Minibinder design against a type 11 methyltransferase

A binder at this site has to satisfy exposed backbone hydrogen-bonding groups while covering nonpolar side chains that lie among lysine and arginine residues. The target is a type 11 methyltransferase from Desulfovibrionaceae, and the sequence used may be a single domain of it.

Target sequence: MKKRIRQCFSKAAASYSDAAAVQRDVAARCAALCPCGRYDNVLDIGSGVGFLHGELEQRIEFVKYISLDLVHPMLLEQRKVNKALLVTADGENLPLRDGTFDLLASSSAMQWYSDPQKSIPESFKVLKHGGKFSIAVFIKGTLGELADVSLKTGFGSVKELKDGAFYKDIFSNISGLSVDFVLEKHEVYFSSVKDFLRKHKMTGAVASSGSISWGKEKYLRFVEEYEKLYRGDAGIRATYEVLLAYGEKS

Starting minibinder, 90 residues: MSEAEKFLERLKEVFERNPGVRAEVSSSEKSPILRVFLDDEEFLLIIVNSTGGHINYYSPTNGSFVYDFSDYEKGFEKLIKYLKLFKIPI

Here is the predicted structure of the unmutated complex.
Amino acid sequence: MKKRIRQCFSKAAASYSDAAAVQRDVAARCAALCPCGRYDNVLDIGSGVGFLHGELEQRIEFVKYISLDLVHPMLLEQRKVNKALLVTADGENLPLRDGTFDLLASSSAMQWYSDPQKSIPESFKVLKHGGKFSIAVFIKGTLGELADVSLKTGFGSVKELKDGAFYKDIFSNISGLSVDFVLEKHEVYFSSVKDFLRKHKMTGAVASSGSISWGKEKYLRFVEEYEKLYRGDAGIRATYEVLLAYGEKS
Amino acid sequence: MSEAEKFLERLKEVFERNPGVRAEVSSSEKSPILRVFLDDEEFLLIIVNSTGGHINYYSPTNGSFVYDFSDYEKGFEKLIKYLKLFKIPI
Repeated sequence: MKKRIRQCFSKAAASYSDAAAVQRDVAARCAALCPCGRYDNVLDIGSGVGFLHGELEQRIEFVKYISLDLVHPMLLEQRKVNKALLVTADGENLPLRDGTFDLLASSSAMQWYSDPQKSIPESFKVLKHGGKFSIAVFIKGTLGELADVSLKTGFGSVKELKDGAFYKDIFSNISGLSVDFVLEKHEVYFSSVKDFLRKHKMTGAVASSGSISWGKEKYLRFVEEYEKLYRGDAGIRATYEVLLAYGEKS
Repeated sequence: MSEAEKFLERLKEVFERNPGVRAEVSSSEKSPILRVFLDDEEFLLIIVNSTGGHINYYSPTNGSFVYDFSDYEKGFEKLIKYLKLFKIPI
């Protein structure tokens, strides 16, 4: 999985910012839940091309910002627009000392974790007592239209995501953590199914598909069925379900 | 000695204050390198580009990172504060 994630997102790094409209919107929501104020040490886990950094910069003051991502080319894109320490590392194995960060932030990244029940609590060890956090994660229901049509046609696949209750249970069981949750549905419209699939590929979010080839016949049936079922006045619909988790560590 | 080499020699001195830590600066006019060892095992490699303001950091166990700065003195002080956030002897 992590090798596949690196490969897919590396290929997408140059085009990500142009195609990742929903990820940009989710980063803005994640930043909005962070209390205004000054944060000396900020950790951004799964920072990618730096959407969350850009949103946080408009809301908070900070001194040191660490942008951590598994995918080196994504950080090189971020380097063009952000001042930060850019760390290529695995978010499930942080190279950072316990109790050193004032803000722990992550947007659109933790859904890729191999062992979130272990890794998420471990990540909170880097947060100081009195430190704040804001996290946005995609949950079950995301790309439900794609999943439905894929099942009907045998074309494509969608990563199986955990539901909101799964993550709520993890956060609620972290000792000393005061957490609040928001569930958001983001409906995005595309001019065509072909446009949606192209932009979806341009974000690199196809890592879960592997190297499966479905062929032209299944592709054409997929496009036809998706258009039939999910075309509305604003275009074809793609749905993203987001859990926002925010609060502080006592 | 270049500004980049002077930067790395200062950083070597900071690391070597720690027990069991040894560091080596290998000169290059364009990209001088600092290698840092704990009990003879390398845990950190730092490259400073000759233009200054760009550090590549490579660790066998902790991933890699990039740090950009425009002023050698302010860049040095801020880098030390960043490195103290990592699981390394400094």

In the starting model, the binder's fifth strand pairs with a target strand, with backbone hydrogen bonds from binder Ser64 and Val66 to target Thr88 and Leu86. The binder's second helix lies against target Lys64, Ile66 and Leu85, and the loop after it follows target Leu94 to Arg97. All structures and binding effects here are computed and would need confirming by experiment. Each variant is made from, and compared with, the incumbent, meaning the best design so far. Mutations are always in the binder.

1. Val66→Ile is predicted to improve binding and gives a new incumbent. At this position in the fifth strand, both residues rest against target Arg79 and Leu86 and pair with the Leu86 backbone. Isoleucine keeps the β-branched shape that suits a strand and adds a carbon, so it may fill the same space more fully, although the contacts themselves show no difference.

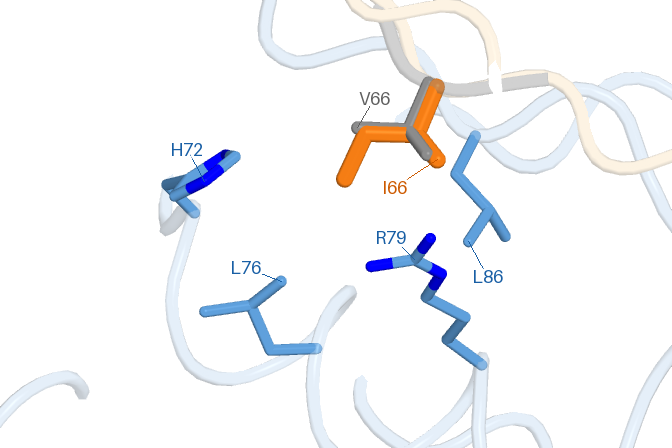
Val66→Ile, with the old side chain in gray, the new one in orange, and target His72, Leu76, Arg79 and Leu86 in blue. The close-ups each come from a single predicted structure, whose polar contacts are dashed; only those that persist from model to model count as bonds in the text.

2. Tyr67→Thr is predicted to impair binding, so tyrosine stays. This fifth-strand tyrosine only grazes target Leu85, whereas threonine sits against it, and binder Ile66 also gains a contact with target His72. Those gains do not explain the result. The large ring may contribute something else, such as packing within the binder.

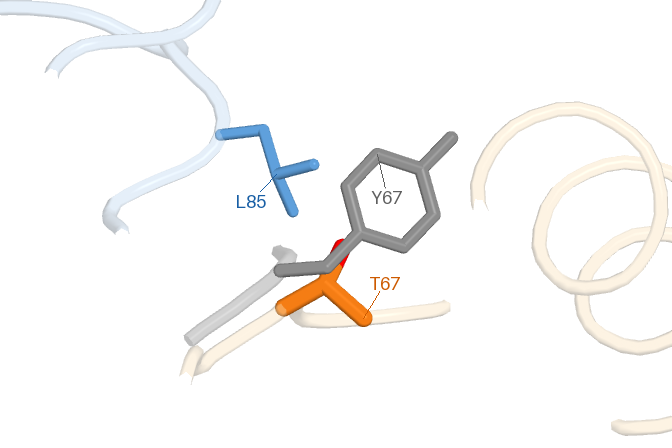
Tyr67→Thr beside target Leu85.

3. With Asn62→Pro, binding is predicted to improve, and the mutation is kept. Neither the incumbent's asparagine nor the proline holds a steady contact with the target, and binder Lys87 loses its hydrogen bond to the backbone of target Leu94. The benefit is presumably indirect: proline restricts backbone motion and could steady the loop leading into the fifth strand.

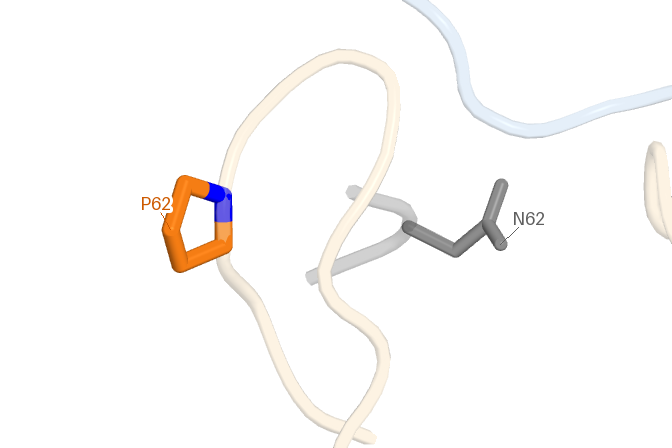
Asn62→Pro, with the earlier binder laid onto the new pose and no target residue near enough to draw.

4. Phe86→Tyr is predicted to impair binding severely and is dropped. In the loop after the second helix, phenylalanine nestles among target Leu85, Val87, Pro95 and Leu96, while its backbone hydrogen-bonds to target Arg97. The variant cannot be placed reliably on the target, so its contacts are unknown. A plausible cause is that the added hydroxyl crowds this nonpolar patch or is buried without a partner.

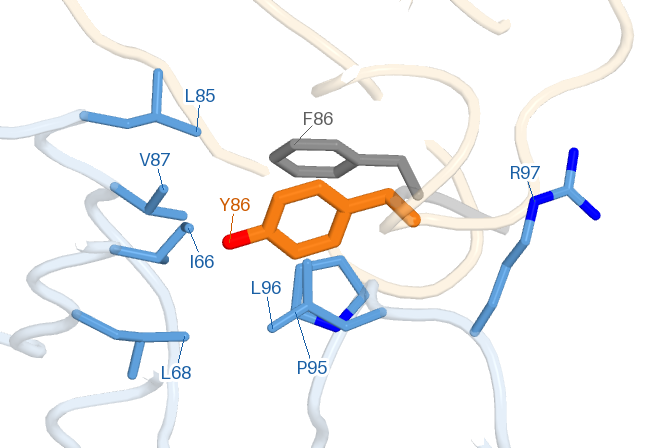
Phe86→Tyr laid onto the earlier design's pose, among target residues including Leu85, Val87, Pro95 and Leu96.

5. Tyr57→Ala improves predicted binding, and this variant becomes the incumbent. The fourth-strand tyrosine touches target Val87 and Pro95 and hydrogen-bonds to the Thr88 backbone; alanine makes no lasting contact. Binder Pro60 also leaves target Asn93, Leu94 and Pro95. Elsewhere, binder Tyr67 gains target Leu85, binder Lys81 meets target Lys64, and binder Lys78 bonds to the backbone of target Val63. Removing the ring may let the binder settle better along its fifth strand and second helix.

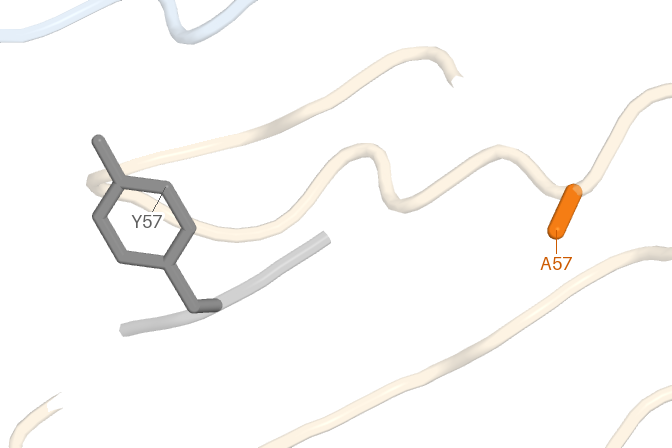
Tyr57→Ala, with the earlier binder superimposed on the new pose and no target residue within drawing range.

6. For Lys87→Val, the prediction is strongly impaired binding, and lysine is retained. Both residues at this loop position pair with the backbone of target Pro95 and lie against that residue. Valine, however, loses the hydrogen bond to the target Leu94 backbone and trades contact with target Leu96 for Arg97. The second helix also gives up contacts with target Val63, Lys64 and Tyr65. A short, branched side chain seems unable to supply lysine's reach and polar tip.

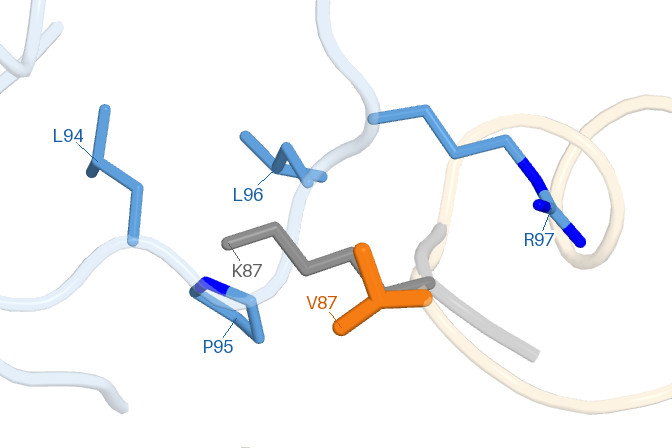
Lys87→Val alongside target Leu94, Pro95, Leu96 and Arg97.

7. Tyr82→Arg is predicted to impair binding greatly, leaving the incumbent in place. From the second helix, tyrosine covers target Lys64, Tyr65, Ile66 and Leu85 and hydrogen-bonds to the Tyr65 backbone. Arginine keeps only the Leu85 contact, and the binder's fifth strand loses some packing too. A flexible, charged chain is probably a poor substitute for a ring that both covers nonpolar surface and positions a hydroxyl.

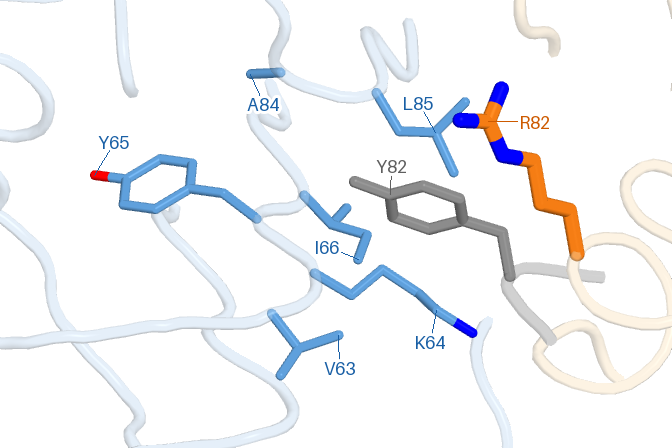
Tyr82→Arg with target Val63, Lys64, Tyr65, Ile66, Ala84 and Leu85.

8. Lys87→Leu sharply impairs predicted binding and is not kept. Leucine preserves the backbone pairing with target Pro95 and the packing against Pro95 and Leu96, and adds contact with target Arg97. The hydrogen bond to the target Leu94 backbone disappears, as it does with valine. Together, the two variants suggest that nonpolar packing cannot replace lysine's amino group, whether its bond or its charge matters more.

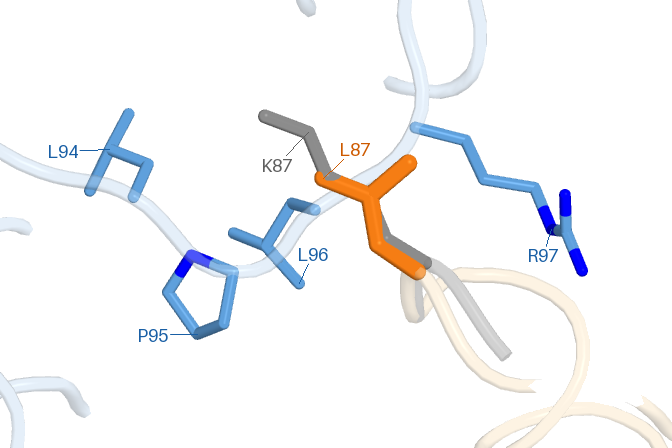
Lys87→Leu next to the target loop from Leu94 to Arg97.

9. Tyr67→Met is predicted to impair binding substantially and is set aside. Methionine contacts target Leu85, as tyrosine now does, but binder Lys78, Lys81 and Tyr82 lose contacts with target Val63, Lys64 and Tyr65, respectively. Since threonine also reaches target Leu85 and fares worse than tyrosine, that contact alone appears insufficient. The aromatic ring may help hold the binder's strand and helix in position.

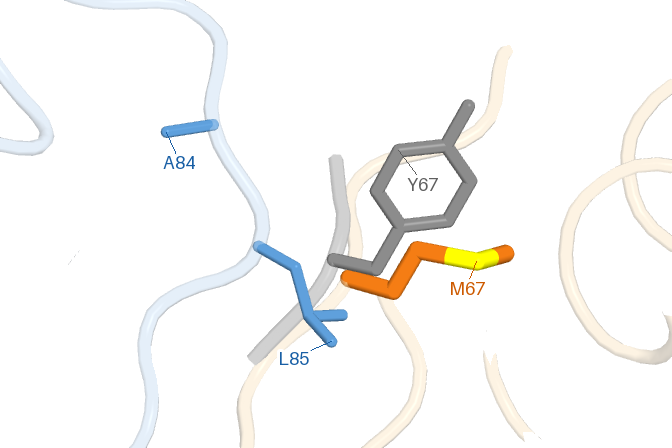
Tyr67→Met near target Ala84 and Leu85.

10. With Ile66→Ser, predicted binding is heavily impaired, so isoleucine remains. Serine only brushes target Leu85 and Leu86, losing both the packing against target Arg79 and Leu86 and the backbone bond to Leu86. Neighboring binder Phe65 also parts from target Leu85. The strand pairing thus seems to depend on the side chain, with a small polar residue offering less support than valine or isoleucine.

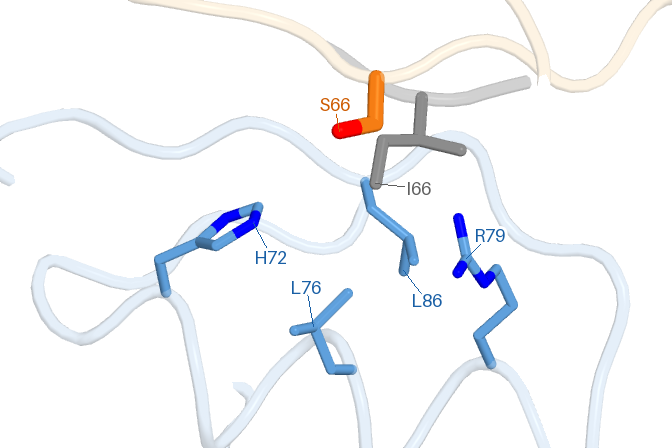
Ile66→Ser facing target His72, Leu76, Arg79 and Leu86.

11. Pro89→Glu is predicted to impair binding markedly, and the incumbent stands. Proline, in the binder's C-terminal loop, makes only glancing contact with target Arg97. Glutamate forms no salt bridge with that arginine or any other stable contact, and binder Leu85 loses target Thr100 while gaining target Ile66. Proline's rigidity may help organize the preceding residues, though its direct contact explains little.

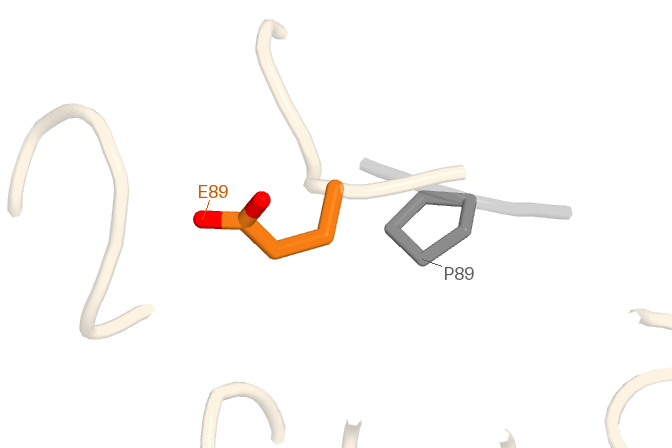
Pro89→Glu, with the earlier binder overlaid on the new pose and no target residue close enough to show.

12. Lys81→Gly is predicted to improve binding and is carried forward. The second-helix lysine lies against target Lys64, which glycine hardly reaches, and binder Phe86 loses a contact with target Ile66. Glycine usually destabilizes a helix, and no added contact accounts for the gain. One possibility is that removing a positive charge beside target Lys64 relieves repulsion.

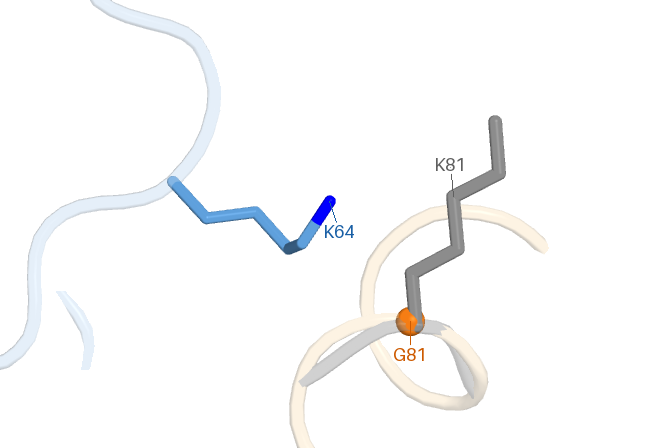
Lys81→Gly opposite target Lys64.

13. Ile90→Asp greatly impairs binding in the prediction and is discarded. The binder's last residue just skims target Arg97 in either form, so the contacts offer no explanation. As at position 89, placing an acid near this arginine does not produce a salt bridge.

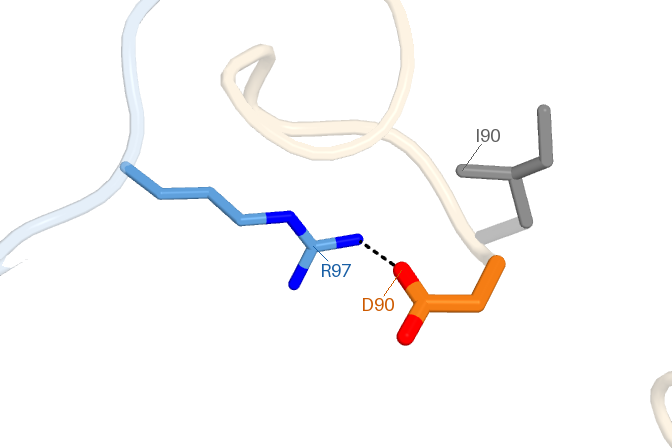
Ile90→Asp near target Arg97.

14. Asp68→Trp is predicted to impair binding severely, so aspartate is kept. This fifth-strand residue lies against target Arg79 and forms a salt bridge with it. Tryptophan still touches Arg79 and also reaches target Lys83, but cannot pair with either as an acid can. The charge pair appears to be worth more than the extra surface, although bulk may carry its own cost.

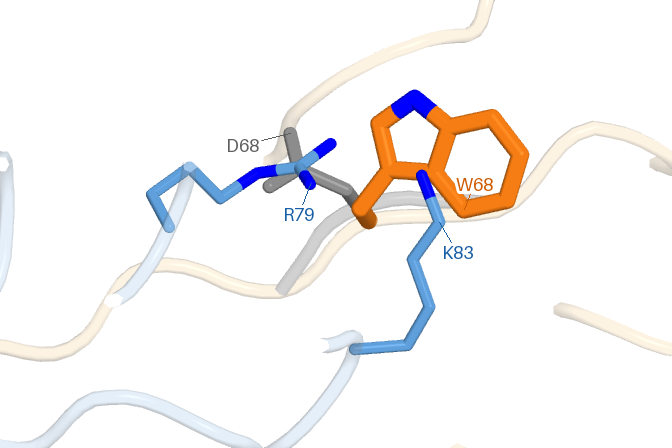
Asp68→Trp with target Arg79 and Lys83.

15. Tyr82→Val leaves predicted binding far weaker, and the incumbent is unchanged. Valine retains contact with target Lys64 and Leu85 but loses target Tyr65 and Ile66, including the hydrogen bond to the Tyr65 backbone. Arginine loses these too, and in both variants binder Ile66 comes away from target Arg79. Nonpolar character alone seems insufficient here without tyrosine's length and hydroxyl.

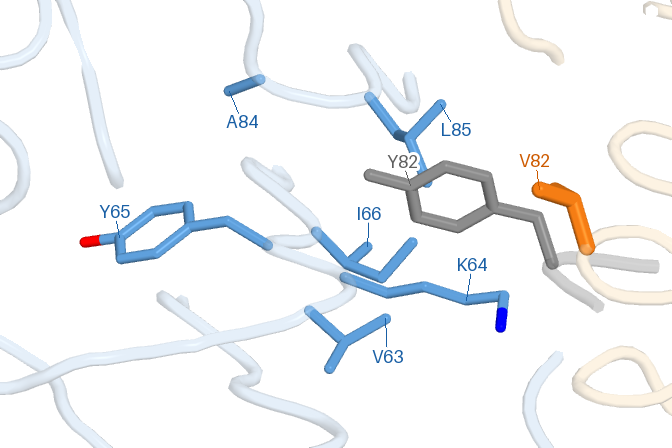
Tyr82→Val beside target Val63 to Ile66, Ala84 and Leu85.

16. Lys78→Gln is predicted to leave binding about the same and is not adopted. The second-helix lysine touches target Val63 and Lys64 and hydrogen-bonds to the Val63 backbone, while glutamine has no persistent target contact. These interactions therefore look dispensable. Loss of the same bond in several earlier variants is unlikely, by itself, to explain their poor results.

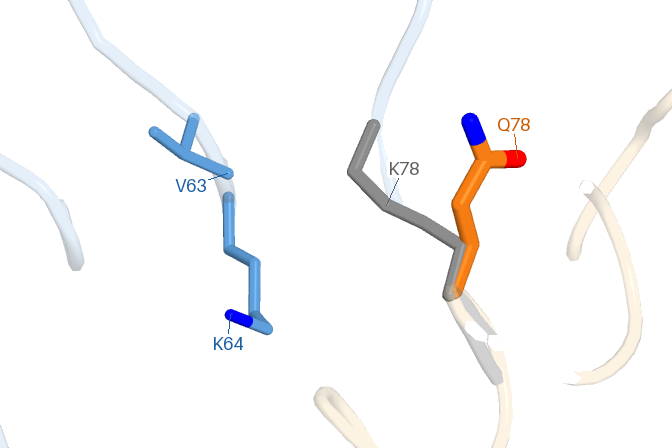
Lys78→Gln by target Val63 and Lys64.

17. With Phe86→Met, predicted binding is essentially unchanged, and phenylalanine stays. Methionine keeps the backbone hydrogen bond to target Arg97 but not the steady packing against target Leu85, Val87, Pro95 and Leu96. Set beside the tyrosine variant, this suggests that the position tolerates a flexible nonpolar chain much better than a ring extended by a polar group.

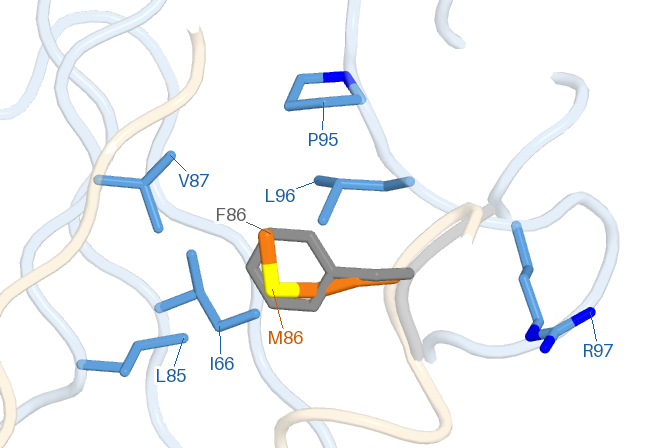
Phe86→Met among target Ile66, Leu85, Val87, Pro95, Leu96 and Arg97.

18. Leu79→Tyr is predicted to impair binding and is not retained. Either side chain at this second-helix position makes only marginal contact with target Leu85, and binder Phe86 regains target Ile66. The contacts do not account for the decline; the larger ring may disturb the binder's own packing.

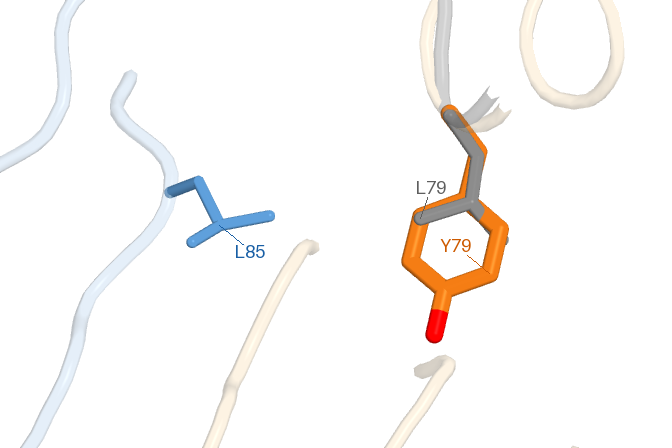
Leu79→Tyr near target Leu85.

The best design overall carries Tyr57→Ala + Asn62→Pro + Val66→Ile + Lys81→Gly. It is predicted to bind far better than the starting design, and its interface is modelled with confidence.

Final sequence: MSEAEKFLERLKEVFERNPGVRAEVSSSEKSPILRVFLDDEEFLLIIVNSTGGHINAYSPTPGSFIYDFSDYEKGFEKLIGYLKLFKIPI

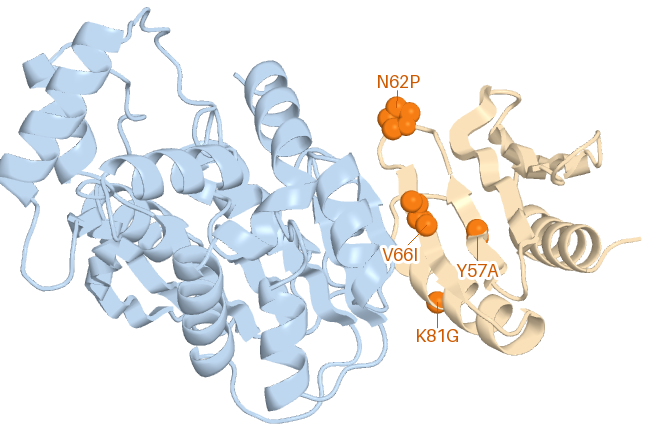
The whole final complex, with the target in pale blue, the binder in pale orange, and side chains that differ from the start as orange spheres.

The predictions favor a binder that engages this target's backbone and supports those bonds with suitable side chains. In the fifth strand, binder Ser64 and Ile66 pair with target Thr88 and Leu86, while binder Phe65 covers target Leu85 and Val87. Binder position 66 prefers a branched nonpolar residue, with isoleucine ahead of valine and serine strongly disfavored. Position 67 prefers tyrosine to threonine or methionine, and position 68 prefers aspartate, which pairs with target Arg79, to bulky tryptophan.

In the second helix and following loop, the predictions favor tyrosine at binder position 82, to cover nonpolar surface and bond to the target Tyr65 backbone. Binder position 86 accepts phenylalanine or methionine but not tyrosine, and position 87 favors lysine, reaching the target Leu94 backbone, over valine or leucine. The backbone of binder residues 84 to 88 holds target Pro95 and Arg97.

Around this core, the predictions favor alanine at binder position 57, proline at 62 and glycine at 81, and accept lysine or glutamine at 78. They argue against acidic residues at 89 and 90 and tyrosine at 79.